# Shaping a minibinder against interleukin-18

The target is interleukin-18, an inflammatory cytokine, and the binder is a helical protein of 65 residues.

Target sequence: GYFGKLESKLSVIRNLNDQVLFIDQGNRPLFEDMTDSDSRDNAPRTIFIISMYKDSQPRGMAVTISVKSEKISTLSSENKIISFKEMNPPDNIKDTKSDIIFFQRSVPGHDNKMQFESSSYEGYFLASEKERDLFKLILKKEDELGDRSIMFTVQNED

Starting binder: DEEKRAEFFERASRIFPPSFLEWLEENEDLVEEKVGKPIEDLDLSDLVELYIIYWKAARARRRRR

In silico complex, binder last:
């Protein structure tokens, strides 16, 4: 395959407002204010499996992002809509672009802050966006330099 | 059977820390009773659920110094 799975890590993901990424009962990816204790108490919905893939072309670190609700689901950018599809992170991905592959990169000048660009939609990044009373994970076209909404911290669990 | 067990632990080691895998082996009978299948047949979903149990148990022991 074009992408070959290397290793995975269990991670807690936060936006730059320190809100914790999780999936709700309907498997929607949302952000919410949680203490470290709250985040741990809401596991596994707050623990993401970030799987790294060897990429035949140098485009950044290719990853998939998965989570457990009843079963394992993997984040997809299909049709520019962020959703979790019920599937394990695959061992190999044959296509040069994939709805489940994101390129993880450090924000320039900030090694501890990460951006995730869709492999299917160049220039589109994972972002947090407030809609009414909810903070959602969406796919957003980068439109300004230093956009904080597309930046995250990734805390690896040991 | 030995081959399946070795393949299971190899795959699991790519995601889960050695301390969890050691706990899994030490508690194999309880795990199999709880999940209802042999350890080598556990899938990723099963392992994540067990990892959370392991992690909470390890943390509780540290608090009881």
């Amino acid at each position: 395959g074009y992408f070959g799975k290397l290793e995975s890590k269990l991670s807690v993901i936060r936006n730059l407002n320190d809100q914790v990424l999780f999936i709700d009962q309907g498997n929607r990816p949302l952000f919410e204010d949680m203490t470290d204790s709250d985040s741990r108490d809401n596991a596994p919905r707050t623990i993401f499996i970030i799987s790294m893939y060897k990429d035949s072309q140098p485009r950044g670190m290719a990853v998939t992002i998965s989570v457990k609700s009843e079963k394992i689901s993997t984040l997809s950018s299909e049709n520019k809509i962020i959703s979790f599809k019920e599937m394990n992170p695959p061992d190999n991905i044959k296509d040069t672009k994939s709805d489940i592959i994101f390129f993880q990169r450090s924000v320039p000048g900030h090694d501890n802050k990460m951006q995730f660009e869709s492999s299917s939609y160049e220039g589109y990044f994972l972002a947090s966006e407030k809609e009414r009373d909810l903070f959602k994970l969406i796919l957003k076209k980068e439109d300004e330099l230093g956009d904080r909404s597309i930046m995250f911290t990734v805390q690896n669990e040991d | 059977d030995e081959e399946k067990r070795a393949e299971f632990f190899e795959r699991a080691s790519r995601i889960f820390p050695p301390s969890f895998l050691e706990w899994l082996e030490e508690n194999e009978d309880l795990v199999e009773e709880k999940v209802g299948k042999p350890i080598e047949d556990l899938d990723l979903s099963d392992l994540v659920e067990l990892y959370i149990i392991y992690w909470k148990a390890a943390r509780a022991r540290r608090r009881r110094r």

The site on the target combines strand residues (Ser8, Leu10, Ile49, Lys68, Ile72), helical Arg40 and loop residues, including Phe3, Ala43, Pro44 and the terminal Asp158. All structures and effects described here come from computer prediction, not from measurement. Each candidate adds mutations to the incumbent, the best binder so far, and is compared with it.

## 1. R14Y+S45R

Binder Arg14 forms a backbone hydrogen bond with target Ser8. Binder Ser45 hydrogen-bonds to target Lys68 and the Glu70 backbone, and rests against Ile72. When R14Y+S45R is introduced, predicted binding declines. The candidate has no reliable placement on the target. Arginine may be too bulky and too positive beside target Lys68, though Tyr14 could also be responsible. The starting binder stays.

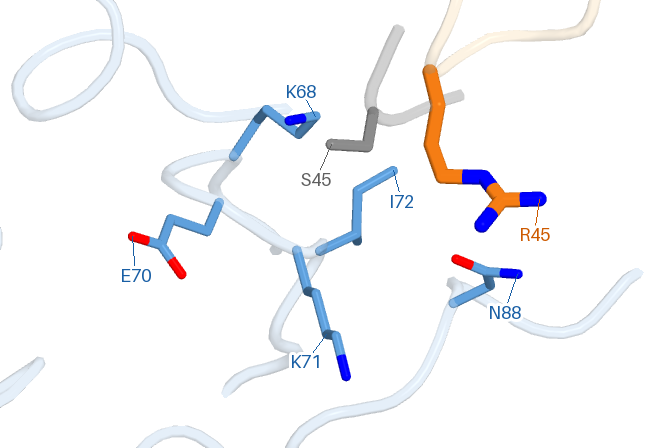
S45R near target Lys68, Glu70 and Ile72, with the old side chain gray, the new one orange and target residues blue. These views use one predicted model apiece and draw its polar contacts as dashes; the text counts only contacts that most of the models share.

## 2. S45Q+V48A

Binder Ser45 and Val48 both contact target Lys68. When you put S45Q+V48A into the binder, predicted affinity falls, and both mutations are dropped. The binding position becomes uncertain. Glutamine may crowd the serine's space, while alanine offers less packing surface than valine.

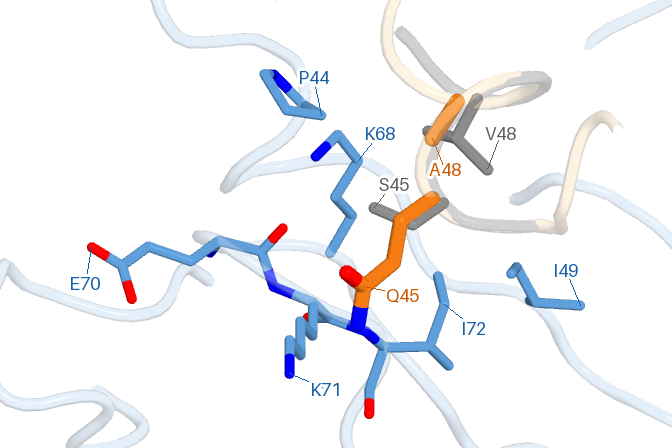
S45Q+V48A, overlaid on the earlier design's pose, near target Ile49, Lys68 and Ile72.

## 3. R14Y+L44V

Binder Arg14 pairs with target Ser8, and binder Leu44 nestles against target Ile49, Ile72 and Pro89. Probably, R14Y+L44V leaves the binder holding less tightly in the model, so neither is kept. No dependable pose emerges. Valine may be too short for this hydrophobic patch, but the pairing with Tyr14 prevents a firm conclusion.

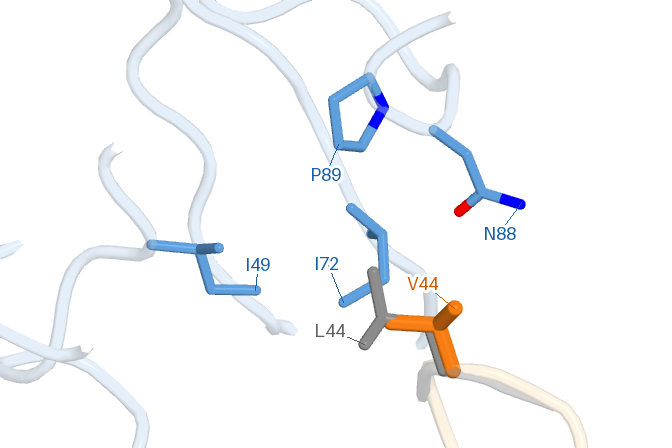
L44V near target Ile49, Ile72 and Pro89.

## 4. Y51F

Binder Tyr51 lies against target Leu10. Basically, Y51F pushes predicted binding sharply upward, and this candidate becomes the incumbent. Phe51 keeps that contact, and the binder's first helix gains others: Phe8 meets target Phe3, Arg11 hydrogen-bonds to the Phe3 backbone, and Arg14 touches target Lys5. Burying a hydroxyl without a partner is costly, so removing it may let the binder sit closer.

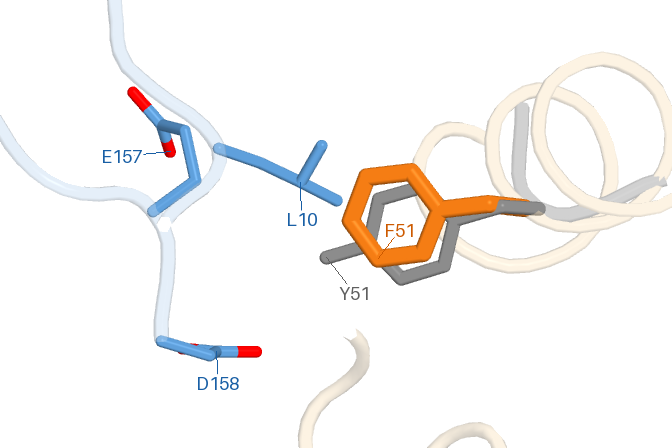
Y51F near target Leu10, Glu157 and Asp158.

## 5. P17L

Binder Pro17, in the loop after the first helix, rests on target Asp158. Introducing P17L greatly lowers predicted affinity, and it is discarded. Leu17 still touches Asp158, but binder Phe8 and Arg11 lose target Phe3, and Arg14 loses target Glu7. Leucine likely gives up proline's rigidity without offering the acidic neighbor anything in return.

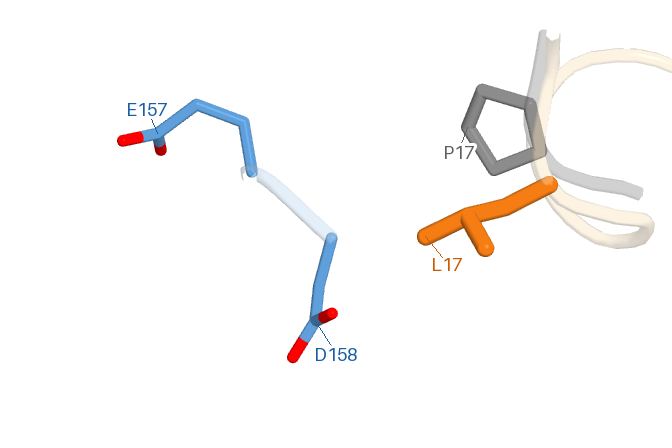
P17L near target Glu157 and Asp158.

## 6. L44A+R59N

Binder Leu44 covers target Ile49, Ile72 and Pro89, while binder Arg59 lies against the like-charged target Arg40. When L44A+R59N enters the incumbent, modelled binding declines steeply, and the pair is rejected. The pose is unreliable. Any relief from charge repulsion may be outweighed by stripping away the leucine's packing.

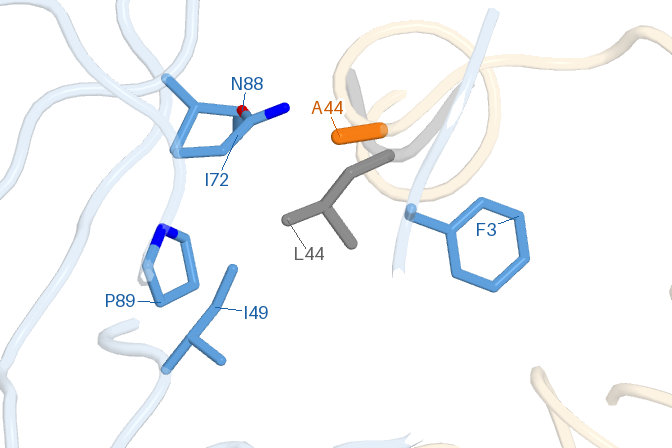
L44A, overlaid on the earlier design's pose, near target Ile49, Ile72 and Pro89.

## 7. P17Y

Binder Pro17 again starts out against target Asp158. When you put P17Y into the binder, predicted affinity falls a long way, so proline stays. Tyr17 keeps the contact, and the contacts do not explain the loss. Like leucine, tyrosine may loosen the loop without supplying a compensating charge.

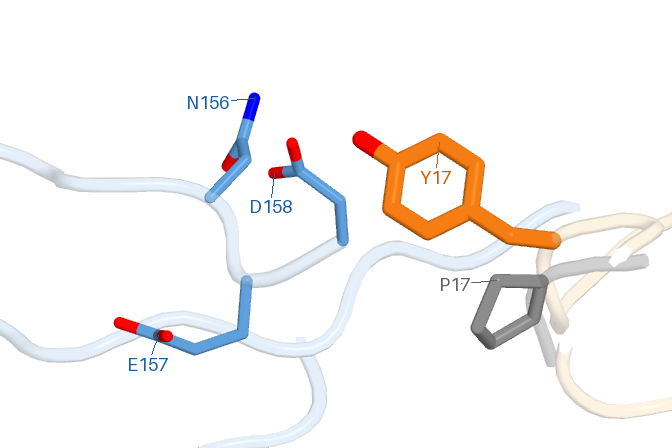
P17Y near target Asn156, Glu157 and Asp158.

## 8. R63Q

Binder Arg63 sits close to target Arg40, positive beside positive. R63Q probably leaves the modelled complex weaker, and it is not kept. Gln63 only grazes Arg40, and binder Arg14 loses target Lys5 and Glu7. Removing a like charge ought to help, and these distant losses have no obvious cause.

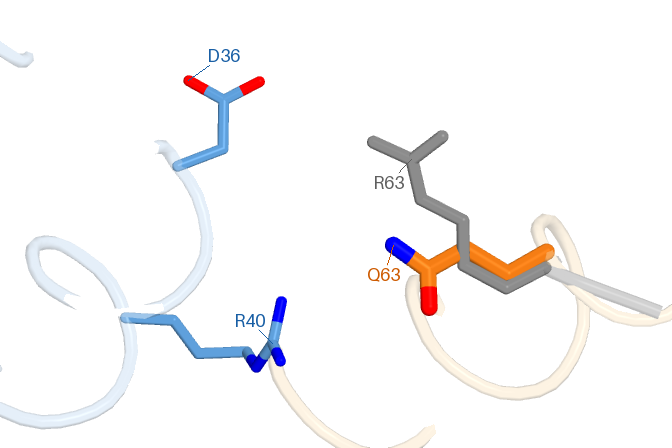
R63Q near target Asp36 and Arg40.

## 9. L42W+I52L

Binder Leu42 brushes target Gly1 and Phe3, and binder Ile52 sits on target Ala43 and Pro44. L42W+I52L pushes predicted binding far downward, leaving the incumbent in place. The candidate finds no convincing pose. Tryptophan may be too large, or leucine, which branches farther from the backbone than isoleucine, may fit this surface poorly.

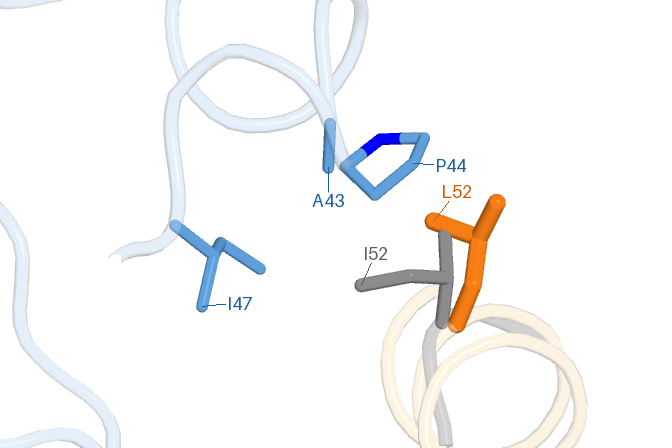
I52L near target Ala43, Pro44 and Ile47.

## 10. E10D+A12F

Binder Glu10 skims target Lys5, and binder Ala12 rests on target Phe3. Introducing E10D+A12F lowers predicted affinity substantially, and both are dropped. Neither new residue keeps a steady contact. Binder Glu49 gains a salt bridge to target Lys68, but binder Phe8, Arg11 and Arg14 lose contacts at target Phe3 and Lys5. A bulky ring could displace the first helix, and aspartate could destabilize it.

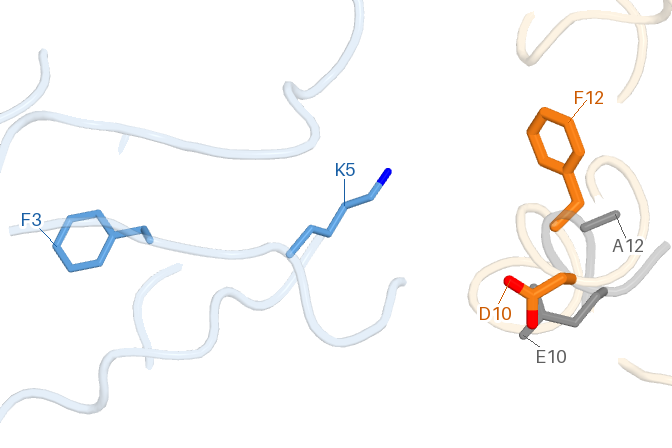
E10D+A12F near target Phe3 and Lys5.

## 11. P17A+L42K

Binder Pro17 touches target Asp158, and binder Leu42 lies at the fringe of target Gly1 and Phe3. When P17A+L42K is introduced, computed binding declines sharply, so neither is retained. Ala17 still reaches Asp158, Lys42 has no lasting partner, and first-helix contacts with target Phe3 and Lys5 disappear. A looser loop is plausible, though Lys42 may contribute.

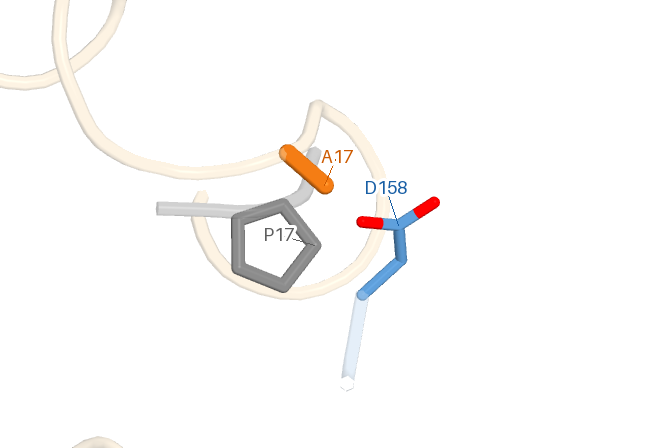
P17A near target Asp158.

## 12. V48I+W55K

Binder Val48 touches target Lys68. Binder Trp55 spreads over target Arg40, Ala43, Ile47 and Glu157, hydrogen-bonding to the last. When you put V48I+W55K into the binder, predicted affinity rises, and both mutations join the incumbent.

Ile48 reaches target Leu10 and Ile49 as well as Lys68. Lys55 gives up the ring's contacts and hydrogen-bonds to the backbone of target Asp158, while binder Arg11 loses its bond to target Phe3. Fuller hydrophobic packing and a positive charge near the target's acidic end could each help.

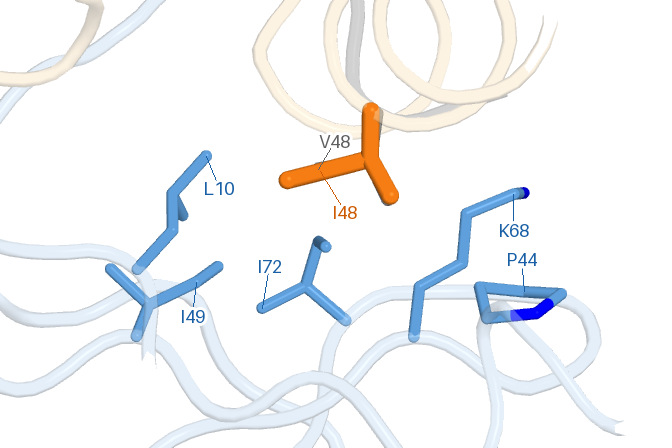
V48I near target Leu10, Ile49 and Lys68.

## 13. P17R+I52V

Binder Pro17 rests on target Asp158, and binder Ile52 on target Ala43 and Pro44. Probably, P17R+I52V leaves the binder holding more tightly in the model, and it becomes the incumbent.

Arg17 forms a salt bridge with Asp158, whose bond to binder Lys55 is lost. Val52 keeps both contacts, and binder Phe51 now reaches target Ile47. The charge pair may repay the loss of proline, and the smaller valine may allow a closer approach, but their shares cannot be separated.

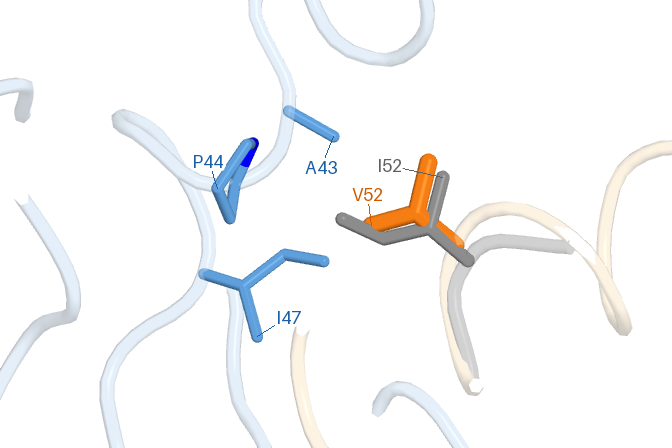
I52V near target Ala43, Pro44 and Ile47.

## 14. E22D+S45A

Binder Glu22 has no steady target contact, while binder Ser45 hydrogen-bonds to target Lys68 and touches Ile72. Basically, E22D+S45A moves predicted binding nowhere, and the incumbent stands. Asp22 remains unengaged, and Ala45 rests on both target residues. Alongside the arginine and glutamine candidates, this suggests that small size matters more at position 45 than the hydrogen bond.

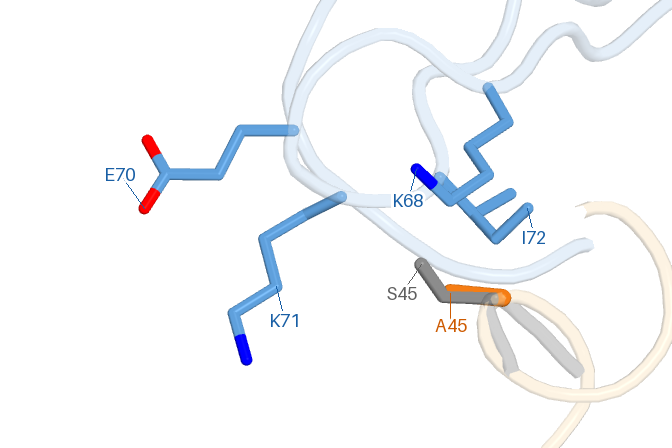
S45A near target Lys68, Glu70 and Ile72.

## 15. R17D+V52L

Binder Arg17 pairs with target Asp158, and binder Val52 sits on target Ala43 and Pro44. Introducing R17D+V52L lowers predicted affinity severely, and both are discarded. No trustworthy pose remains. Aspartate would be expected to repel Asp158, and leucine at 52 again accompanies a large loss, so either could be the cause.

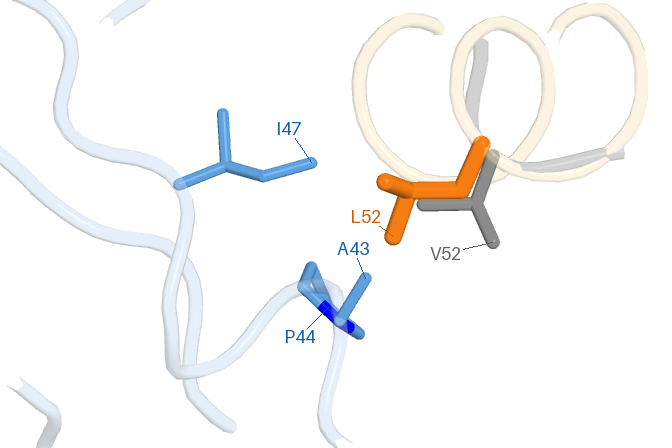
V52L, overlaid on the earlier design's pose, near target Ala43, Pro44 and Ile47.

## 16. I15L+R17Q

Binder Ile15 contacts target Ser8 and Leu10, and binder Arg17 holds its salt bridge to target Asp158. When I15L+R17Q is introduced, predicted binding declines, so the incumbent stays. Leu15 adds target Lys9, but Gln17 touches Asp158 without a charge pair. Binder Phe8 loses target Phe3, and Arg14 loses target Lys5. The missing salt bridge is a likely cause, although leucine may also shift the helix.

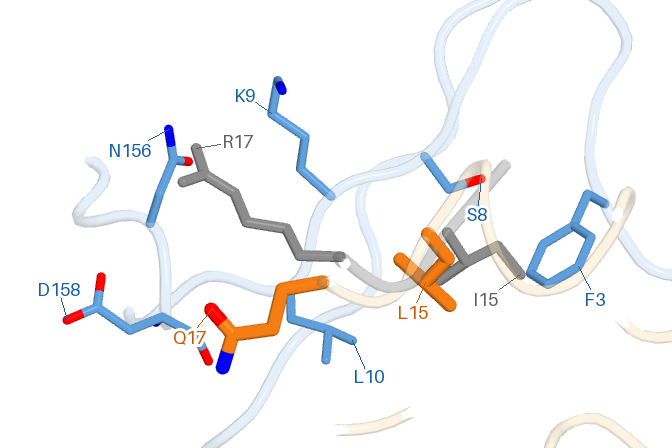
I15L+R17Q near target Ser8, Lys9, Leu10 and Asp158.

## 17. A58V

Binder Ala58, in the third helix, makes no lasting target contact. When you put A58V into the binder, predicted affinity holds, and the mutation is not adopted. Val58 also stays clear, which probably explains the tolerance, even though binder Ala12 loses target Phe3 and Arg14 loses target Lys5.

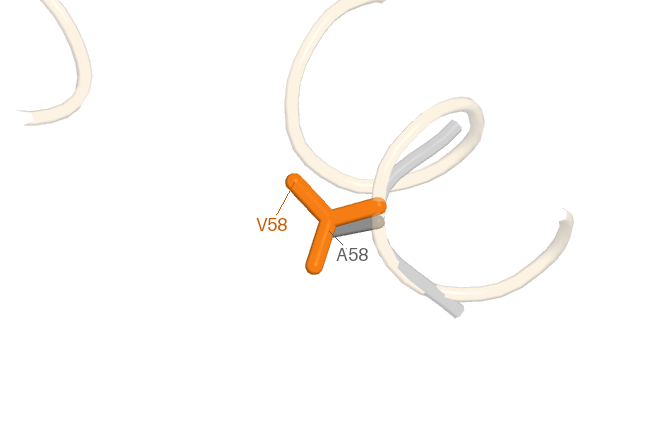
A58V, with no target residue close enough to draw.

## 18. E28R

Binder Glu28, in the second helix, has no regular partner on the target. E28R probably leaves the modelled complex just as tight, and it is not carried forward. Binder Arg17 gains a hydrogen bond to the backbone of target Asp158, while Phe51 loses target Ile47. Arg28 itself seems too remote for its charge to matter.

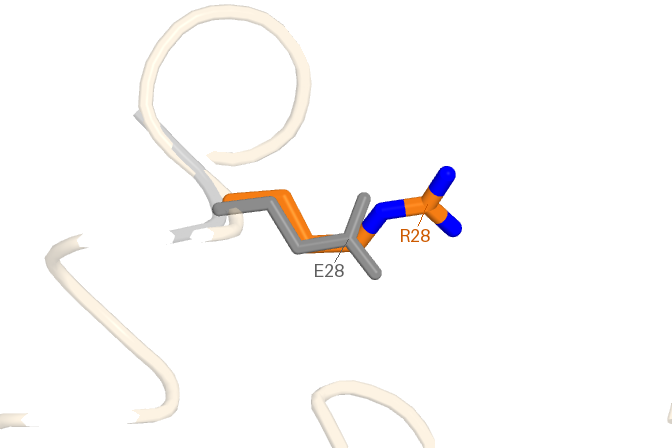
E28R, with no target residue near enough to show.

## What this target wants

The best design is candidate 13, carrying P17R+V48I+Y51F+I52V+W55K. Its interface is confidently modelled, and its predicted binding is far better than the starting binder's.

Final binder: DEEKRAEFFERASRIFRPSFLEWLEENEDLVEEKVGKPIEDLDLSDLIELFVIYKKAARARRRRR

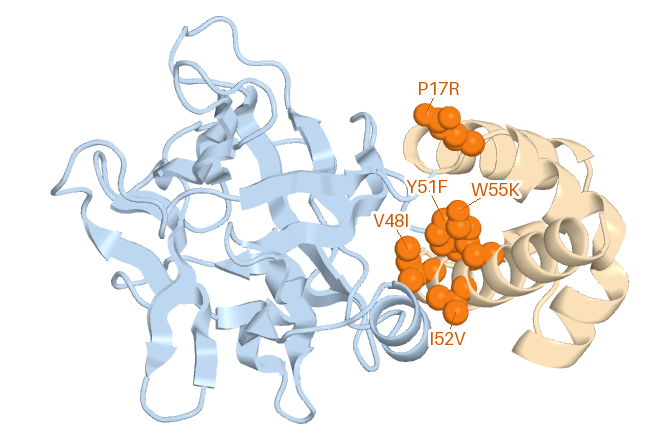
The whole final complex, with the target pale blue, the binder pale orange and side chains that differ from the start as orange spheres.

The predictions favor a hydrophobic face on the binder's third helix: Leu44 against target Ile49, Ile72 and Pro89; Ile48 against Leu10, Ile49 and Lys68; and Val52 against Ala43 and Pro44. Phenylalanine at binder position 51, over target Leu10, is the only gain traced to a single mutation. Position 45 appears to need a small residue, serine or alanine.

They also favor positive charge near target Asp158, with binder Arg17 making a salt bridge. Lys55 belongs to an improved pair but has no steady contact in the final model. The binder's first helix completes the interface, with Phe8, Arg11 and Ala12 on target Phe3, Arg14 on Lys5 and Ser8, and Ile15 on Ser8 and Leu10.

The predictions disfavor leucine or tyrosine at binder position 17, and glutamine at 63 despite the neighboring like charge. On the weaker evidence of paired mutations, they also disfavor shortening 44 or 48, enlarging 12 or 45, tyrosine at 14, replacing Leu42, leucine at 52, and alanine, glutamine or aspartate at 17.